User: The target is a bacterial transposase DDE domain-containing protein, with this sequence: MDDPLHLVDGFPVPVCVITRARRCVRFSAVSDYGHCAAKDITYYGLHGHLLVSSSGVITRLTLSAANIDERQALWELTERLAGRLIGDKGYLSAALRADLAEVHVELQTPYRSNMIDTRDPAFGAHLQRTRRLIETVIGQLTERFHIQTVRARDLWHLTARMARKVLAHTLAIWINRSLGRPDLQFEGLITVG

The starting minibinder is: DEYEERKRKLLEWFEENPELKEQAKEAIRTFFGIEDKEEAEEEFEEVVEDFLENFFGPDRRRR

This is the structural model for those sequences.
């Protein structure tokens, strides 16, 4: 059963070392150069896009070339989606918000620091708290599940292996719930009787 | 060894919790576009192995 609240964010998926990108032919038809603003680095490969429920469960995953604008990638990710969609300021676009509203998706983002925000302060706090959730999920995927360093011979196998890591993350949540543990507390999970 | 024992215990746990196993198999069918239930069962074991690798990693337990 789908939540009316969804979170979206992305992460880089490098497919080879940047200095060897010209020789990296395995994924060349689907890859390009991208920039990771968080680390201020350039990479070559793909960009992963996640949709996460308000409880932290990953509900959708898609891949695009690293140069594809995150706002453009949203259309595949939001197919047949309804409700509120929270993204970071990289998704801020009045045109995109209007287009998504026509298909029953209410896009919500923080404003940039140079903009006046007249919205209820409780709404801003809600945005911040909710965005921390997807940041935690992505951190777990990268640090515990190693989703950024998956090796595969082609895009289909890469996507399948990344999907397995997403499902393993969901499995950990379900085990926690069955044991009465916090959903996203993975430390010590296997040792609990 | 310890990895194989943990795998066995986790699989036994899922047999004791069949509703969770069915939820996982349904999620597998949705994410992979698999309609065949036998194929989804095979993929379920692969998901369990990935789960164990990510929490206990062969490098941590074998090296």
């Amino acid at each position: 059963m789908d939540d009316p609240l969804h979170l979206v964010d992305g992460f880089p998926v490098p497919v080879c070392v940047i200095t060897r990108a010209r020789r990296c032919v395995r994924f060349s038809a689907v890859s390009d150069y991208g920039h990771c603003a968080a680390k201020d680095i350039t990479y070559y490969g793909l960009h992963g896009h996640l949709l996460v429920s308000s409880s932290g469960v990953i509900t959708r995953l898609t891949l695009s070339a690293a140069n594809i604008d995150e706002r453009q990638a949203l259309w595949e990710l939001t197919e047949r989606l309804a409700g509120r969609l929270i993204g970071d300021k990289g998704y801020l676009s009045a045109a995109l918000r209007a287009d998504l509203a026509e298909v029953h998706v209410e896009l919500q983002t923080p404003y940039r620091s140079n903009m006046i925000d007249t919205r209820d302060p409780a709404f801003g706090a809600h945005l911040q708290r909710t965005r921390r959730l997807i940041e935690t999920v992505i951190g777990q995927l990268t640090e515990r599940f190693h989703i950024q360093t998956v090796r595969a011979r082609d895009l289909w196998h890469l996507t399948a292996r990344m999907a397995r890591k997403v499902l393993a993350h969901t499995l950990a949540i379900w085990i926690n719930r069955s044991l009465g543990r916090p959903d996203l507390q993975f430390e010590g999970l296997i040792t609990v009787g | 060894d310890e990895y194989e024992e943990r795998k066995r215990k986790l699989l036994e746990w899922f047999e004791e919790n069949p509703e969770l196993k069915e939820q996982a198999k349904e999620a597998i069918r949705t994410f992979f576009g698999i309609e065949d239930k036998e194929e989804a069962e095979e993929e379920f074991e692969e998901v369990v192995e990935d789960f164990l690798e990510n929490f206990f990693g062969p490098d941590r337990r074998r090296r």

Expert: All structures and binding outcomes here are predictions, with no experimental measurements behind them.

User: What does N54T do in the binder's third helix?

Expert: N54 has no contacts that can be trusted, because the starting design cannot be placed confidently on the target. With the mutation, predicted affinity is far higher, and this becomes the working design. T54 rests against target R144 and F145. Threonine's methyl group probably suits that aromatic ring and the arginine's hydrocarbon stem better than an amide does.

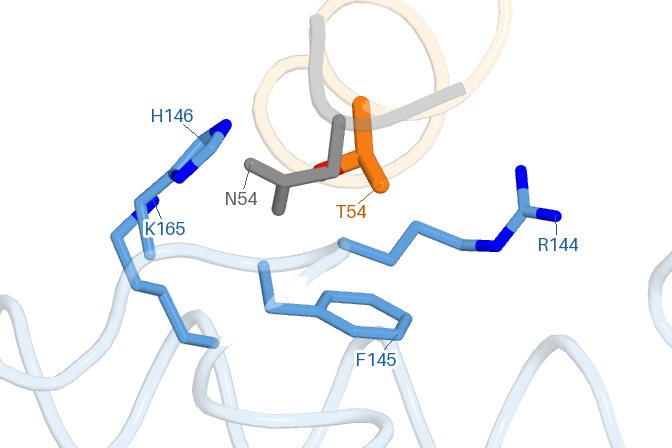
N54T beside target R144, F145, H146 and K165, with the old side chain gray, the new one orange and target residues blue. In every panel, a dashed line is a polar contact in that particular model; the text follows the consensus of the predictions, so the two can differ.

User: Binder F56 lies against target I190 and V192. What about F56Y?

Expert: Predicted affinity is about the same, so F56 stays. Y56 only grazes target L189 and I190, while binder F31 and V47 lose touch with target I58 and L171, respectively. These contacts appear dispensable.

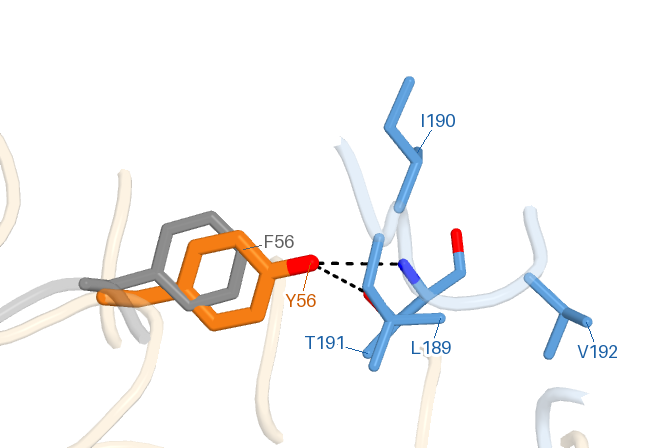
F56Y with target L189, I190, T191 and V192.

User: In the second helix, F32 meets target A160, A163 and L167. How does F32W fare?

Expert: It is predicted to bind more weakly and is dropped. W32 keeps target A163 and L167 but trades A160 for R164. The larger ring may fit less well over the small alanines.

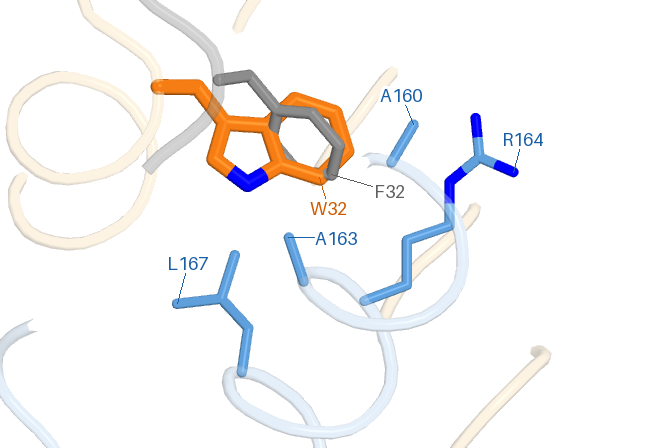
F32W with target A160, A163, R164 and L167.

User: The next step pairs A27W with D50N. A27 brushes target L167 and W174, and D50 forms a salt bridge with target K165.

Expert: The pair is computed to be unfavorable, and neither is kept. W27 reaches target T170 and W174. N50 touches target K165 and A168 but has no charge for the salt bridge. That loss is a plausible cause, though the tryptophan could also be responsible.

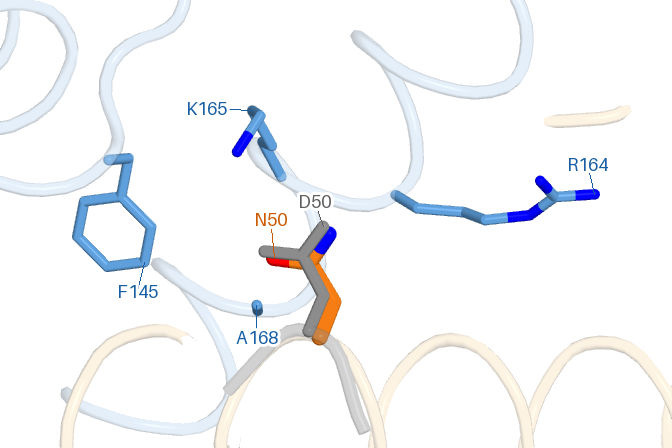
D50N with target F145, R164, K165 and A168.

User: Binder I28 sits against target L167. What happens with I28L?

Expert: Predicted affinity is lower, so isoleucine stays. L28 still meets target L167, but neighboring F31 loses target I58 and T59, and V47 loses target L171. Moving the side chain's branch point may shift the surrounding packing, although some of the same losses come at no evident cost with F56Y.

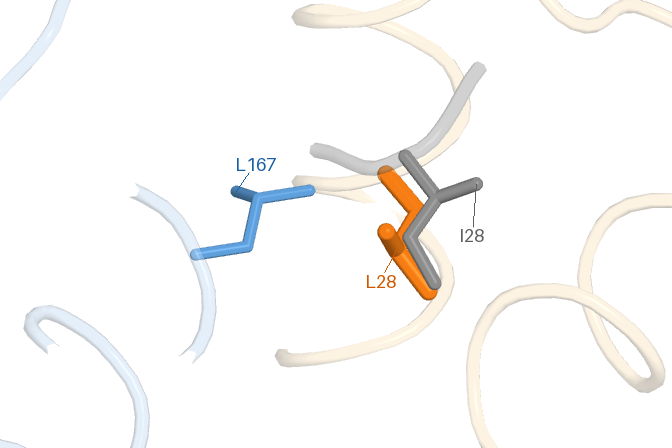
I28L with target L167.

User: And I28W, at that same contact with target L167?

Expert: This variant is predicted to bind far more weakly and is discarded. It can no longer be placed reliably on the target. Together with the leucine result, this suggests a snug site that is sensitive to both shape and bulk.

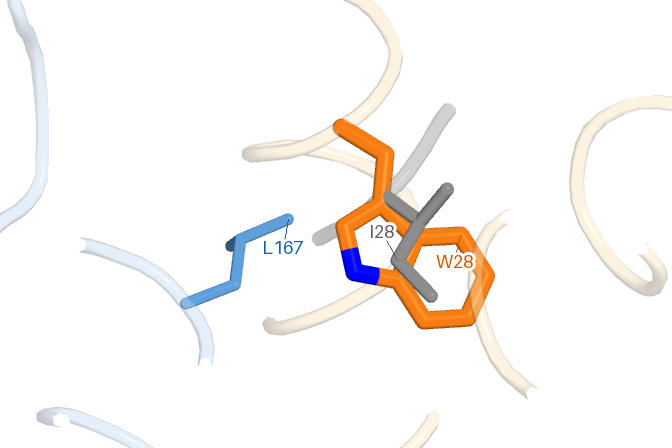
I28W with target L167.

User: In the first helix, W13 touches target I175 and S178. What does W13Y do?

Expert: The design is predicted to bind more tightly, and Y13 joins the working design. It hydrogen-bonds to target S178 and lies against both that residue and L179. Tyrosine probably suits this partly polar spot by combining ring packing with a hydrogen bond, even though binder V47 loses target L171 and F51 loses target I190.

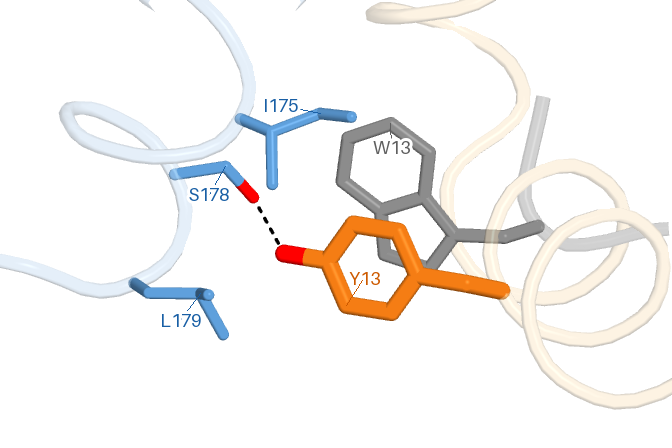
W13Y with target I175, S178 and L179.

User: Binder D59 is in a loop, with no lasting target contact. Does D59E matter?

Expert: Predicted affinity is essentially unchanged, and D59 remains. E59 finds no steady partner either. Binder R6 loses a hydrogen bond to the backbone of target I190, with no apparent penalty.

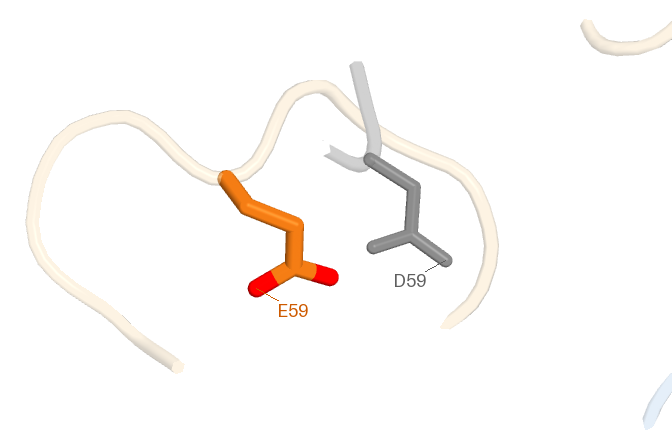
D59E, with the old binder laid onto the new pose and no target residue close enough to be drawn.

User: T30, in the second helix, also has no steady contact with the target. What about T30R?

Expert: The mutation is computed to be favorable and is carried forward. R30 makes no steady target contact either, so the contacts do not explain the gain. Arginine generally favors helices more than threonine does, which might help.

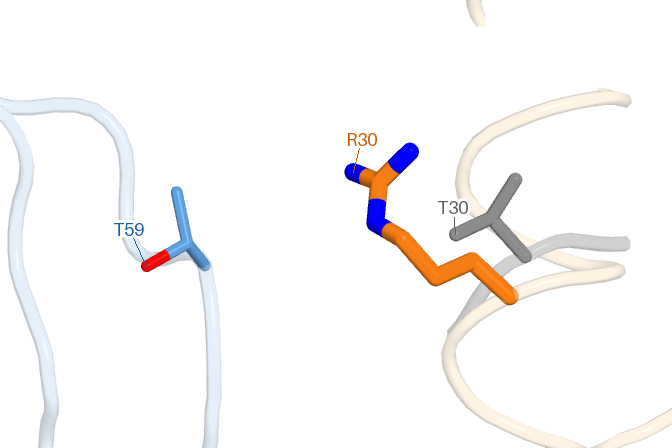
T30R with target T59.

User: What if F14L and F32V come together? F14 rests on target L171, and F32 on target A160, A163 and L167.

Expert: Predicted affinity is far lower, so both phenylalanines stay. L14 only skims target L171, and V32 hardly reaches target A163. Binder Y13 gains target I175 and E43 gains packing against target R164, while D50 packs less against target K165. Shrinking both rings probably leaves hydrophobic surface poorly covered, but their shares of the loss cannot be separated.

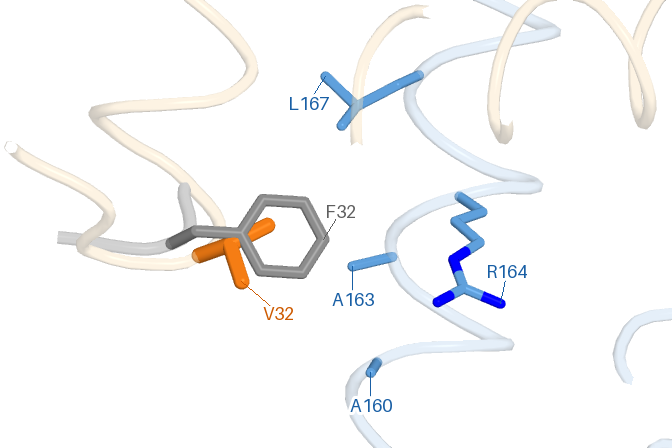
F32V with target A160, A163, R164 and L167.

User: Binder F31 spans target I58, T59, R60, V166 and L167. How does F31L compare?

Expert: It is predicted to bind much more weakly and is not kept. L31 retains target R60, V166 and L167 and adds A163, but gives up I58 and T59. A broad, flat ring seems to fill this space between the target's strand and helix better than leucine can.

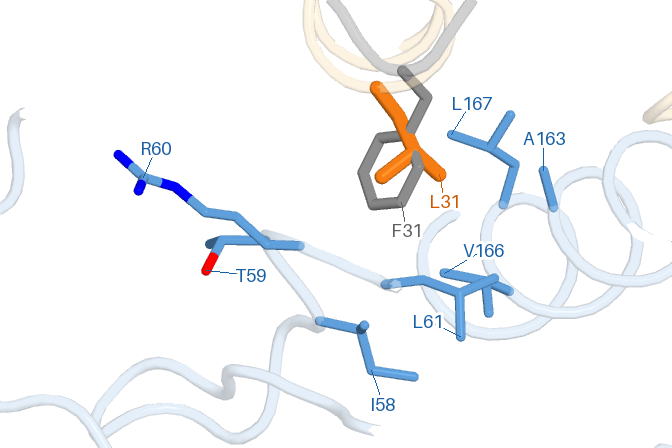
F31L with target I58, T59, R60, L61, A163, V166 and L167.

User: In the third helix, F55 nestles among target R144, F145, A172, F186, L189 and I190. What does F55Y do?

Expert: The mutation is computed to be strongly unfavorable, so F55 stays. Y55 keeps only target F145 and I190. Binder A27 also loses target W174, and D50 packs less against target K165. This largely hydrophobic pocket probably accommodates a polar hydroxyl poorly.

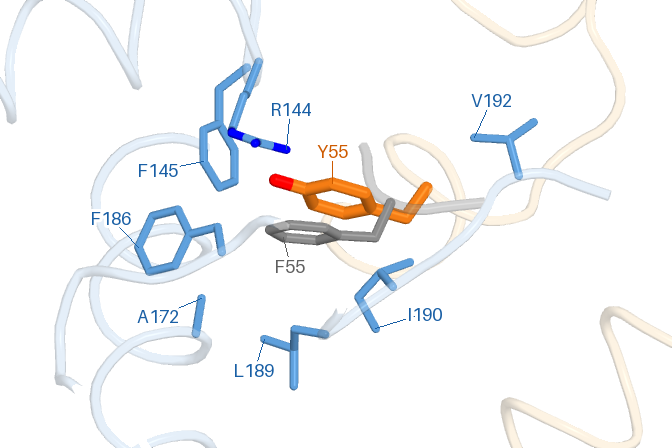
F55Y with target R144, F145, A172, F186, L189, I190 and V192.

User: Next come V48T and D50E together. V48 has no steady target contact, and D50 has its salt bridge to target K165.

Expert: Predicted affinity is higher, and both enter the working design. T48 likewise makes no steady contact. E50 keeps the salt bridge and lies along target R164, K165 and A168. Extra reach with the same charge is a plausible explanation, consistent with the D50N result, but neither step isolates position 50.

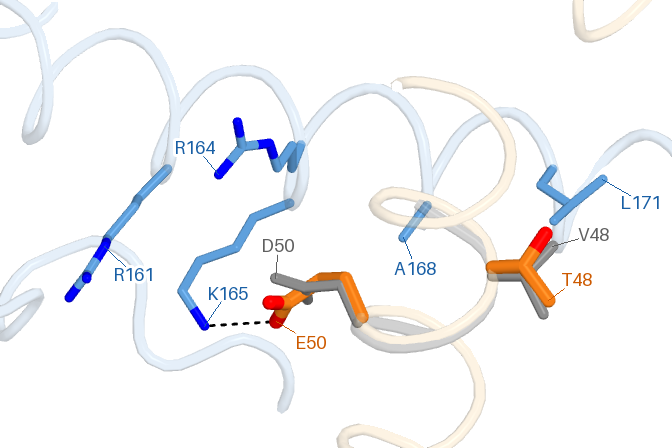
D50E and V48T with target R161, R164, K165, A168 and L171.

User: What about A27R with E43Q? A27 now touches target W174, and E43 forms a salt bridge with target R164.

Expert: The pair is computed to be roughly neutral and is not adopted. R27 contacts target L167 and W174, while Q43 hydrogen-bonds to target R164. A hydrogen bond may be enough there, or the two mutations may offset each other.

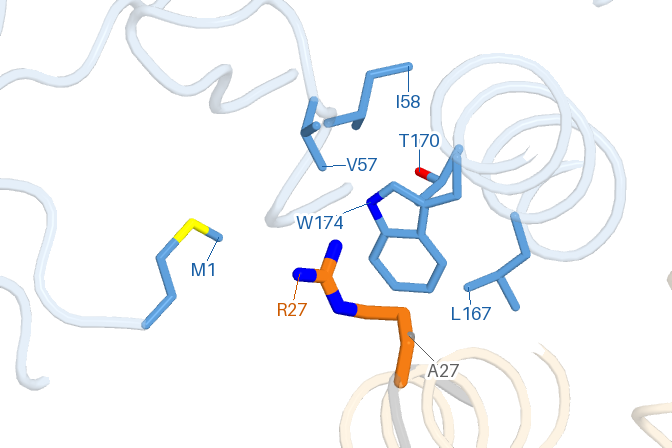
A27R with target M1, V57, I58, L167, T170 and W174.

User: F55 currently contacts target R144, F145, A172, F186 and L189. What happens with F55E?

Expert: The design is predicted to bind more weakly, and F55 is retained. E55 loses the packing and makes only a backbone hydrogen bond with target R144. Elsewhere, binder K9 hydrogen-bonds to the backbone of target T191, and Y13 and L20 reach target I175. Polarity again seems unwelcome in this pocket, though the contacts do not clearly explain why glutamate costs less than tyrosine.

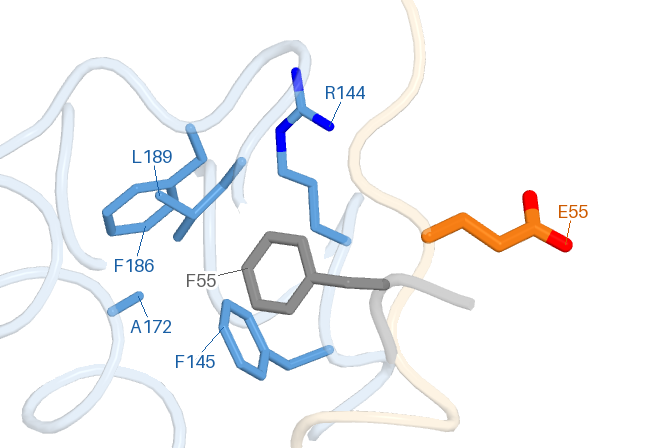
F55E with target R144, F145, A172, F186 and L189.

User: Binder R6 grazes target I190 and T191, and Q23 leans on target W174. How do R6H and Q23K fare together?

Expert: Predicted affinity hardly moves, so neither is kept. H6 just brushes target I190. K23 still meets target W174 but brings a positive charge near target R177. Both positions may be tolerant, unless their effects cancel.

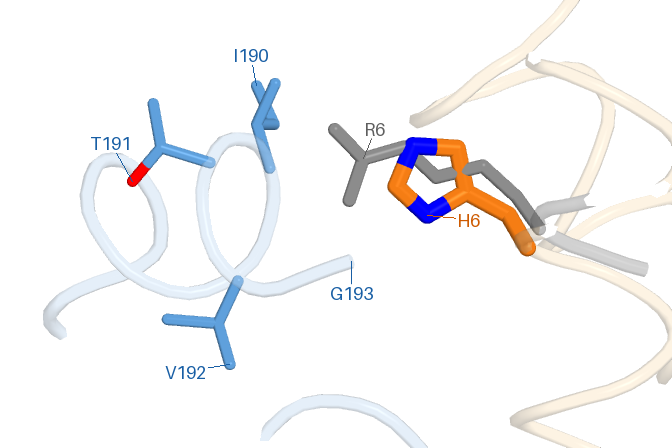
R6H with target I190, T191, V192 and G193.

User: Binder E46 lies against target R164. What does E46L change?

Expert: It is predicted to bind about as tightly, and E46 stays. L46 lies against the same arginine, suggesting that this contact depends more on packing than on charge.

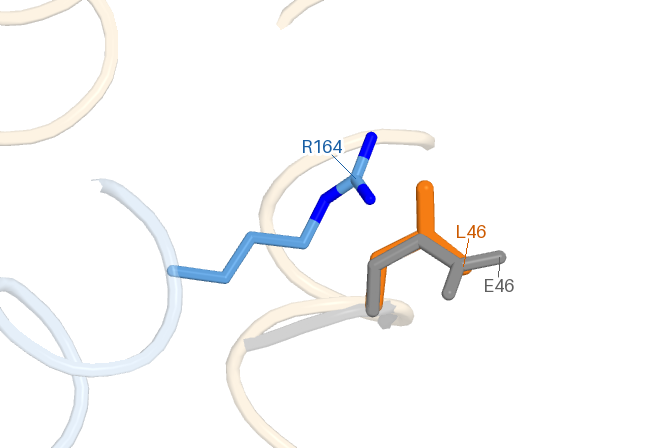
E46L with target R164.

User: And A27Y alone, where alanine touches target W174?

Expert: Predicted affinity is about level, so A27 remains. Y27 hydrogen-bonds to the backbone of target I58 and contacts target L167, T170 and W174, while binder F32 loses target A160. The position evidently has room for a ring, but added contacts need not bring a predicted gain.

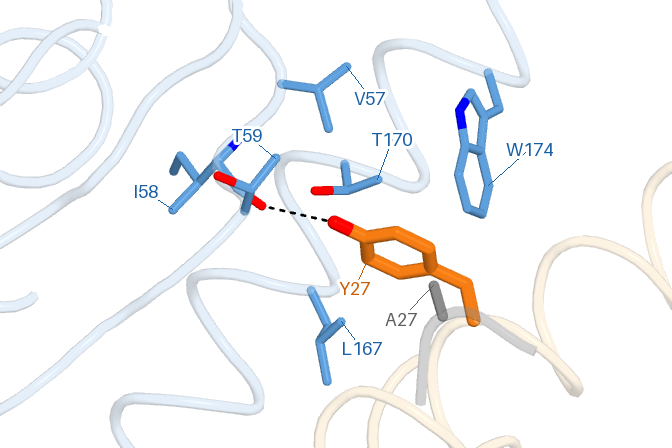
A27Y with target V57, I58, T59, L167, T170 and W174.

User: Which design is best overall?

Expert: The one carrying W13Y, T30R, V48T, D50E and N54T. Its modelled interface is confident, and it is predicted to bind far more tightly than the start.

Its sequence is: DEYEERKRKLLEYFEENPELKEQAKEAIRRFFGIEDKEEAEEEFEEVTEEFLETFFGPDRRRR

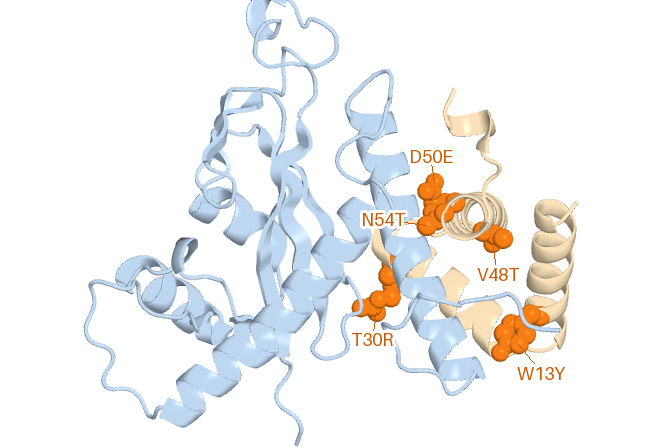
The whole final complex, with the target pale blue, the binder pale orange and side chains that differ from the start shown as orange spheres.

User: What does this target want from a binder?

Expert: The predictions favor a closely fitted hydrophobic core. Binder I28, F31 and F32 surround target L167, and F55 fills the pocket by target F145, A172, F186 and L189. Binder F14 and F51 cover target L171, although neither is changed on its own.

Around that core, they favor threonine at binder position 54 against target R144 and F145, and tyrosine at 13 for a hydrogen bond to target S178. Glutamate at 50 pairs with target K165, with support only from combined mutations. Arginine at 30 is favored without a clear contact to explain it, and binder positions 27, 46, 56 and 59 tolerate some change.

The predictions argue against reshaping or enlarging I28, shrinking F31, enlarging or probably shrinking F32, and putting a hydroxyl or a charge at binder position 55.